# Reading substitutions in a minibinder against a YchJ-like protein

The surface this binder covers runs from a charged loop, across a helix bearing both charged and greasy side chains, to neighbouring strands. It belongs to a YchJ-like middle NTF2-like domain-containing protein from Myxococcota.

Target sequence: MRSPNAPCPCGSGRKFKRCCRRLHQGTPAADPEALMRSRYSAYAVGAVEYLLDTTDPEGPQHRDDRAAWAEEIRRFSTLTRFQKLEVREVGPIVDDRAEVLFFAKLSREGQDVSFAERSVFVRRDGRWFYVSGEHVAPDHAGP

Starting binder, 70 residues in four helices: SREARERLLHRLVRRFNQLRRQGKSFEEAKKILLEEVKEKEGEAPEAILKKAFSDGEFQLFIHKAAALEQ

In silico complex, binder last:
């Protein structure tokens, strides 16, 4: 899963080393969708510091105890199987704010823990940050 | 039961968000919530919450209930 030559976990179809790894190594995300995809990949590969560094420091998800924050994210990353990411909607950028709707197919200890989320991103000093998100009901096959 | 666990965590997310809006840091809110649950609900619900925090699950729930602090 962590091989640079493996497909990127974000589902772009590119190798990890040519996709999200560049962002984990310092290339800024060009837009909110790129940031969202790179954060999904970071969870999948255990790039914990990237997740901390791309969380809005003024937002509700920020934690002052960086060590505890990192430990809990690492445990989530190791306990979860990241199976698929589907970007469903990318909202417009308005006043340095944007929303992205995605579906993540996940499992933990053999149980389906998939969810959809409408995530909020803000741009501060030219960089995008994840703020928070609202889980939404996954679309079912009928409608 | 699973439904009871889900209802517990959903209710605790609301309390956590309330503490955050009162100005508590994440870590302060976590400590207060664990203490409140132990005192009012007992050690079994406290253990459920501790595990949800340590496994990173609880922080995912606060995404669902959190409003931006403004």
């Amino acid at each position: 899963m962590r091989s640079p030559n493996a497909p990127c976990p974000c589902g772009s179809g590119r190798k990890f080393k040519r996709c999200c790894r560049r962002l984990h190594q310092g290339t800024p995300a060009a837009d909110p969708e790129a940031l969202m995809r790179s954060r999904y990949s970071a969870y999948a590969v255990g790039a914990v510091e990237y997740l901390l560094d791309t969380t809005d420091p003024e937002g509700p998800q920020h934690r002052d105890d960086r060590a505890a924050w990192a430990e809990e994210i690492r445990r989530f990353s190791t306990l979860t199987r990241f199976q698929k990411l589907e970007v469903r909607e990318v909202g417009p950028i308005v006043d340095d704010r944007a929303e992205v709707l995605f579906f993540a197919k996940l499992s933990r200890e053999g149980q389906d823990v998939s969810f959809a989320e409408r995530s909020v991103f803000v741009r501060r000093d030219g960089r995008w940050f994840y703020v928070s998100g609202e889980h939404v009901a996954p679309d079912h096959a009928g409608p | 039961s699973r439904e009871a666990r889900e209802r517990l965590l959903h209710r605790l997310v609301r309390r956590f968000n309330q503490l955050r809006r009162q100005g508590k840091s994440f870590e302060e809110a976590k400590k207060i919530l664990l203490e409140e649950v132990k005192e009012k609900e007992g050690e079994a619900p406290e253990a459920i919450l501790k595990k949800a925090f340590s496994d990173g699950e609880f922080q995912l729930f606060i995404h669902k209930a959190a409003a931006l602090e403004q």

Every structure and binding effect here is computed, not measured. Each candidate modifies the incumbent, the best design so far. Residues belong to the binder unless labelled as the target's.

## 1. F26D and K64T

Problem: F26 in helix 2 rests against target R63, and K64 in helix 4 against target H135. Are F26D and K64T tolerated without loss of affinity?

Solution: No, predicted affinity falls sharply, and no reliable binding arrangement emerges. Both shorter side chains probably sacrifice packing, though their effects cannot be separated.

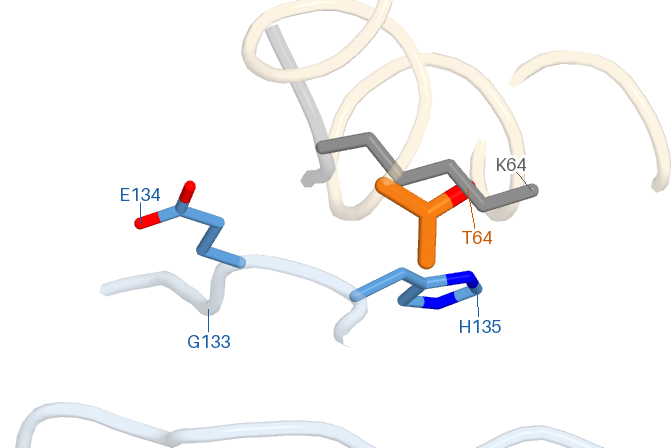
K64T, overlaid on the earlier pose near target G133, E134 and H135, with the old side chain gray, the new orange and target residues blue. These views use one predicted model apiece and draw its polar contacts as dashes; only those that persist from model to model count as bonds in the text.

## 2. E27D

Problem: E27 in helix 2 forms a salt bridge with target R63 but lies against the like-charged target D65. What does E27D mean for target engagement?

Solution: Much stronger engagement is predicted, making this the incumbent. D27 keeps the bridge and adds a hydrogen bond to the backbone of target D65. The binder shifts, and D55 loses its bridge to target R108. The shorter acid may fit this loop better, despite the lingering like charge.

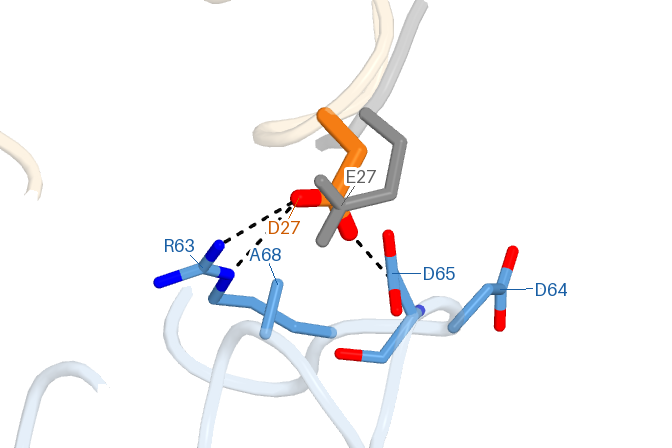
E27D beside target R63, D64 and D65.

## 3. E6D, V13G, E46Y and H63G

Problem: H63 in helix 4 hydrogen-bonds to target E117, while E6 and V13 (helix 1) and E46 (helix 3) make no lasting contact. Do E6D, V13G, E46Y and H63G favour binding or disfavour it?

Solution: They favour predicted binding, and all are carried forward. G63 only grazes target H135. Some hydrogen bonds disappear, but D55 gains a backbone bond with target F76, and E57 settles against target R108. Removing bulk may let the binder reseat, though no single substitution can take the credit.

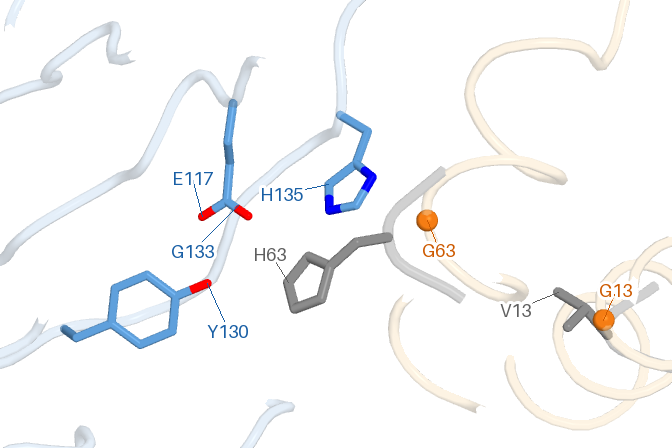
H63G and V13G with target E117, Y130, G133 and H135.

## 4. F26M, D27A, L60S and K64R

Problem: F26 and D27 hold target R63, L60 in helix 4 nestles among target F76, V113 and F115, and K64 brushes target H135. What's the binding verdict on F26M, D27A, L60S and K64R?

Solution: Unfavourable: modelled binding is far weaker, with no dependable placement. Losing both a salt bridge and a hydrophobic anchor is a plausible cause.

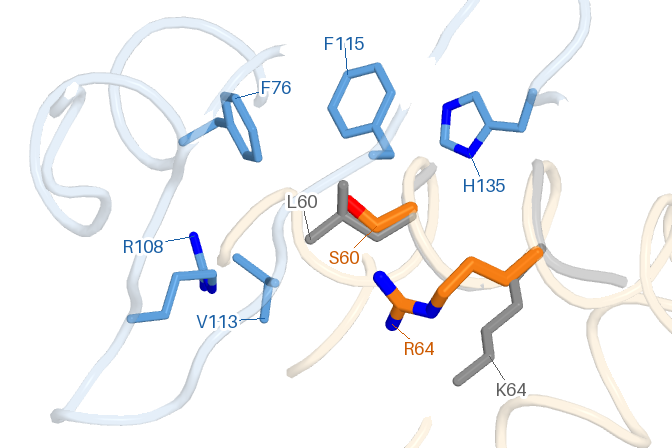
L60S and K64R, overlaid on the earlier pose near target F76, V113, F115 and H135.

## 5. L60F

Problem: L60 occupies the hydrophobic patch of target F76, V113 and F115. Rank L60F against the incumbent: which binds more strongly?

Solution: The incumbent, by a wide predicted margin. The binder moves, and F60 meets target Y43, F76 and H135, leaving target V113 and F115. The rigid ring seems to fit poorly where branched leucine sits, so hydrophobicity alone is probably insufficient.

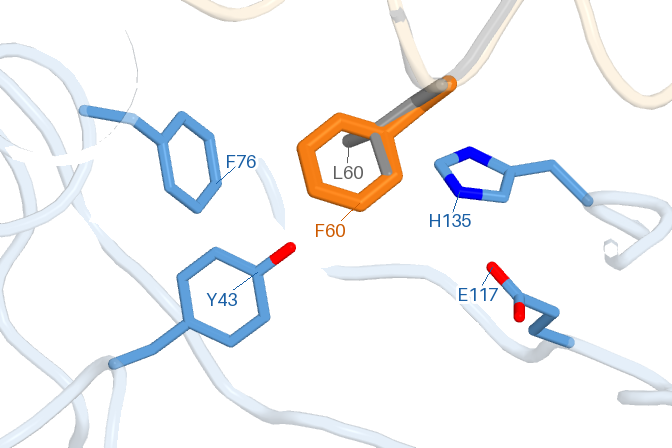
L60F in the new pose, with target Y43, F76 and H135.

## 6. R2L, F26Q, D27L and E57D

Problem: R2 (helix 1), D27 and E57 (helix 4) form salt bridges with target E109, R63 and R108 respectively, and F26 leans on target R63. How would R2L, F26Q, D27L and E57D change the interaction?

Solution: They are expected to weaken it greatly. No convincing complex forms, perhaps because the leucines cannot pair with charges and aspartate shortens the reach of position 57.

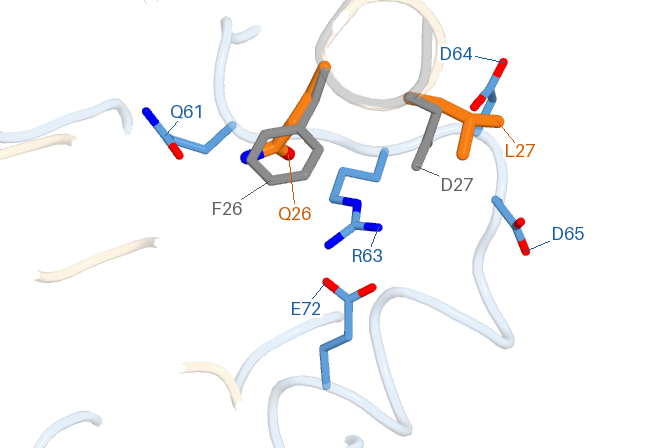
F26Q and D27L, overlaid on the earlier pose near target R63, D65 and E72.

## 7. L60H and K64S

Problem: L60 contacts target F76, V113 and F115, while K64 skims target H135. Can L60H and K64S be tolerated without loss of affinity?

Solution: No, computed affinity drops steeply. In a shifted pose, H60 meets target Y43, F76 and H135, and S64 meets target G133 and E134. New hydrogen bonds apparently cannot replace leucine's fit in the nonpolar patch.

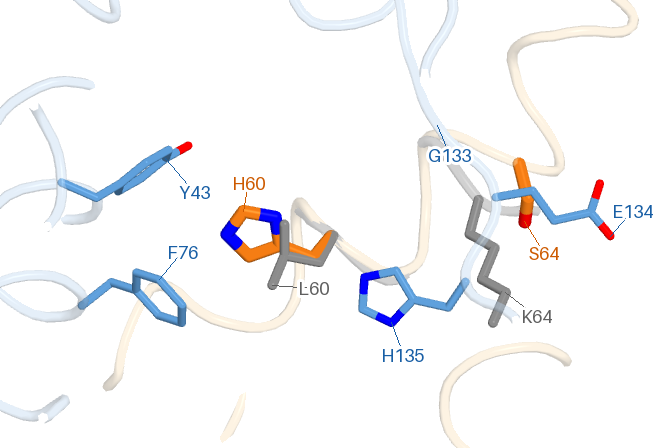
L60H and K64S in the new pose, with target Y43, F76, G133, E134 and H135.

## 8. F26Y and E28Q

Problem: F26 lies against target R63, while E28, also in helix 2, has no regular partner on the target. What consequence do you predict from F26Y and E28Q?

Solution: Probably no change in modelled engagement, so the incumbent stays. Y26 keeps an aromatic ring against target R63, and Q28 remains out of contact.

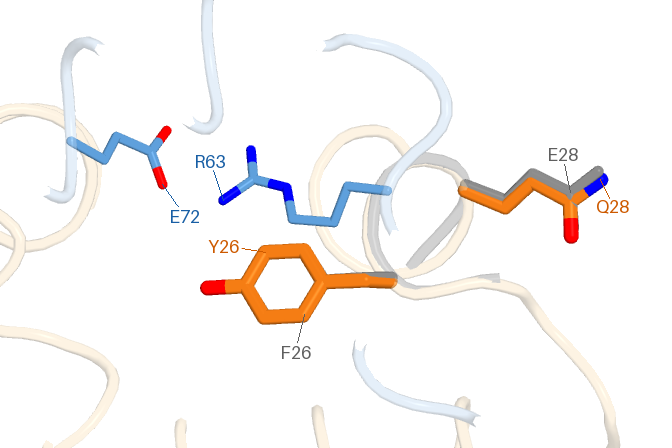
F26Y and E28Q with target R63 and E72.

## 9. F26Y

Problem: F26 again starts against target R63. Does F26Y alone favour binding or disfavour it?

Solution: It strongly disfavours predicted binding, although Y26 still touches target R63. Comparison with candidate 8 suggests that E28Q offsets a cost of tyrosine, but the contacts do not show how.

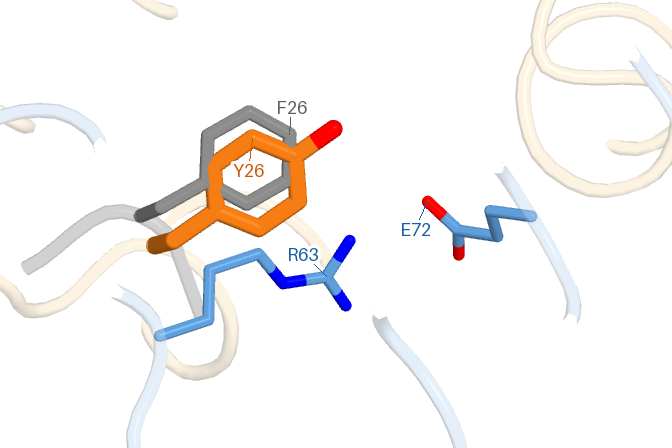
F26Y beside target R63 and E72.

## 10. L12M, K51R, G63A and A67P

Problem: In helix 4, A67 rests on target H135 and G63 grazes it, while L12 (helix 1) and K51 (helix 3) lack stable contacts. What's the verdict on L12M, K51R, G63A and A67P?

Solution: Unfavourable, with far weaker binding predicted. Positions 63 and 67 lose contact, and R51 only brushes target E109. Proline, which lacks a backbone amide hydrogen, may disrupt helix 4.

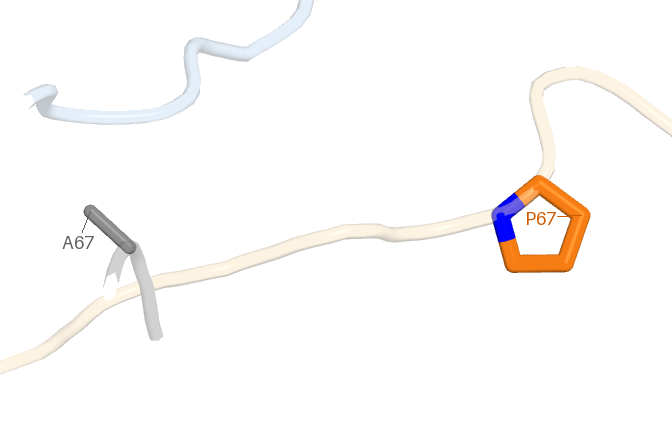
A67P, with the old binder overlaid on the new pose.

## 11. R2V, S54D, G56S and A67Q

Problem: R2 contacts target E109 and Q111, and S54 (helix 3) makes a backbone hydrogen bond to target R75. Loop residue G56 skims target E72 and F76, and A67 meets target H135. Which binds more strongly, the incumbent or a candidate with R2V, S54D, G56S and A67Q?

Solution: The incumbent is predicted to be far stronger, and the candidate has no trustworthy pose. Crowding at the glycine turn and loss of R2's salt bridge could both contribute.

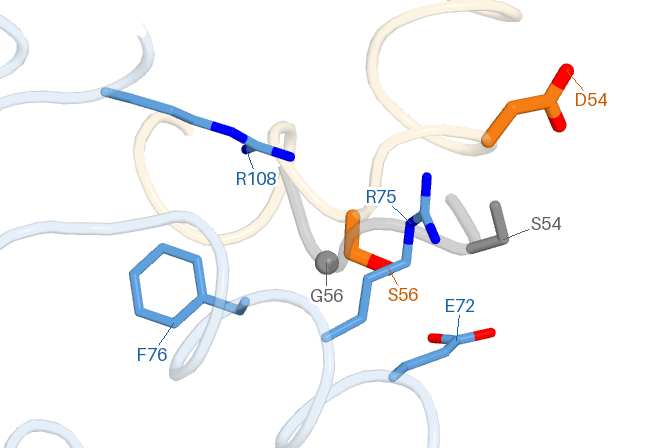
G56S and S54D with target E72, R75, F76 and R108.

## 12. F26Y and K30Q

Problem: K30 in helix 2 bridges to target E72, close to the like-charged target R63 that F26 touches. How would F26Y and K30Q change the interaction?

Solution: They would weaken it greatly, according to the prediction. The binder shifts, Y26 keeps its contact, and Q30 scarcely reaches target R63 and E72. The lost bridge may matter, but F26Y alone is also very costly.

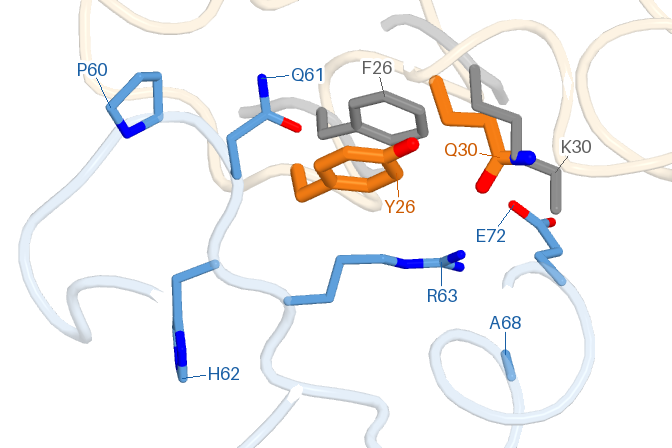
F26Y and K30Q near target P60, R63 and E72.

## 13. G63P

Problem: G63 lightly touches target H135. Is G63P tolerated without loss of affinity?

Solution: No, predicted affinity declines. P63 makes no lasting contact, although K64 gains a salt bridge with target E117. Proline probably strains helix 4.

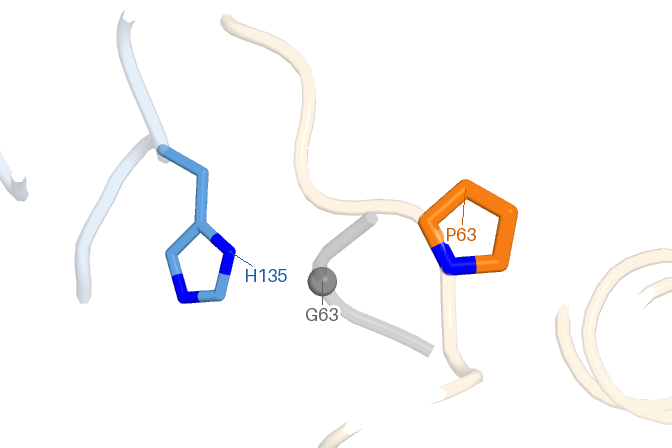
G63P near target H135.

## 14. E41Y, D55N, Q59M and G63P

Problem: D55 in helix 3 bridges to target R75 and contacts target F76 and L79. Q59 (helix 4) and G63 brush target H135, while E41 (helix 2) has no steady partner. What follows for engagement from E41Y, D55N, Q59M and G63P?

Solution: Much weaker engagement is expected. N55 hydrogen-bonds to target R108, but both the bridge and S54's bond to target R75 vanish. Neutralising the acid may compound the cost of proline.

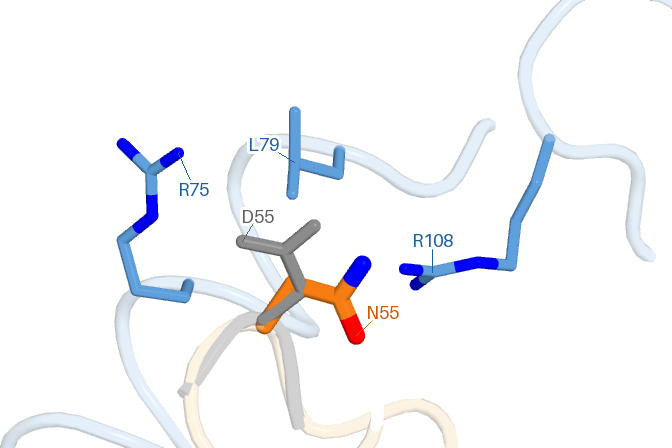
D55N among target R75, L79 and R108.

## 15. H10L and F26Y

Problem: H10 in helix 1 has no persistent target contact, and F26 rests on target R63. Do H10L and F26Y favour binding or disfavour it?

Solution: They favour computed binding, giving a new incumbent. Y26 keeps its contact, L10 makes none, and Q59 now lies against target F76. Comparison with candidate 9 credits H10L, at least alongside tyrosine. Leucine may act indirectly by adjusting how the binder's helices sit together.

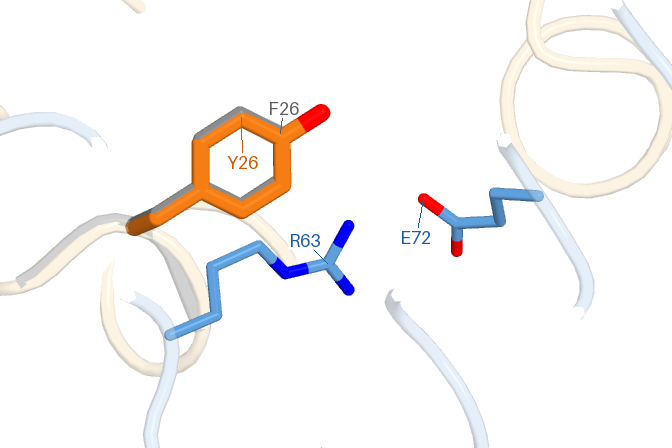
F26Y with target R63 and E72.

## 16. A47K, D55N, Q59Y and A66P

Problem: D55 pairs with target R75 and Q59 touches target F76, while A47 (helix 3) and A66 (helix 4) lack steady contacts. What's the binding verdict on A47K, D55N, Q59Y and A66P?

Solution: Unfavourable: predicted binding is far weaker. Y59 hydrogen-bonds to target E117 and P66 grazes target E134, but positions 54 and 55 lose their bonds to target R75, and A67 leaves target H135. Lost charge and a helical proline are again plausible causes.

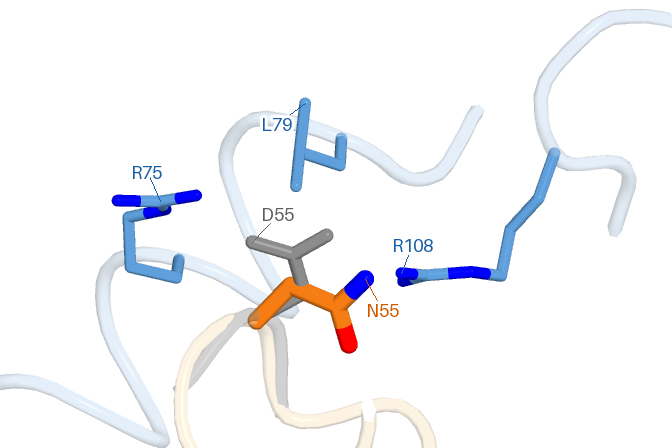
D55N beside target R75, L79 and R108.

## What this target wants

Candidate 15 is the overall best, with predicted binding far stronger than the start. It carries E6D, H10L, V13G, F26Y, E27D, E46Y and H63G.

Final sequence: SREARDRLLLRLGRRFNQLRRQGKSYDEAKKILLEEVKEKEGEAPYAILKKAFSDGEFQLFIGKAAALEQ

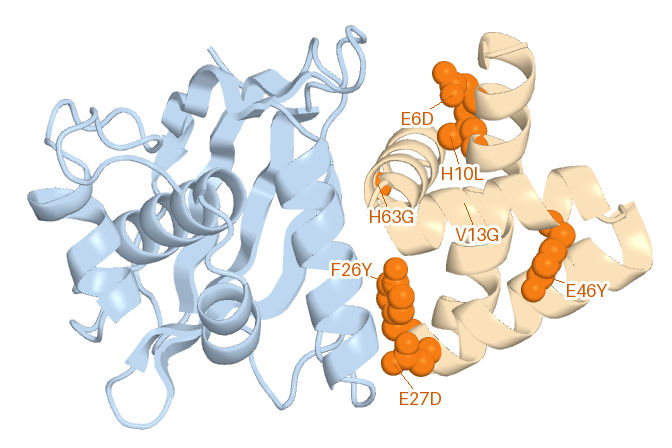
The final complex, with the target pale blue, the binder pale orange and side chains that differ from the start as orange spheres.

The predictions favour leucine at position 60, against target F76, V113 and F115, and the short acid D27 beside target R63. Single substitutions support both choices. They also favour keeping complementary charges, with K30 facing target E72, D55 facing target R75 and E57 facing target R108, though that evidence comes from combined substitutions.

Position 26 appears to suit an aromatic ring against target R63, with tyrosine depending on changes elsewhere, such as H10L. Small residues at 56, 63 and 67 accompany the best modelled binding. The predictions argue against rings at 60, removing the charges that form salt bridges, and proline in helix 4.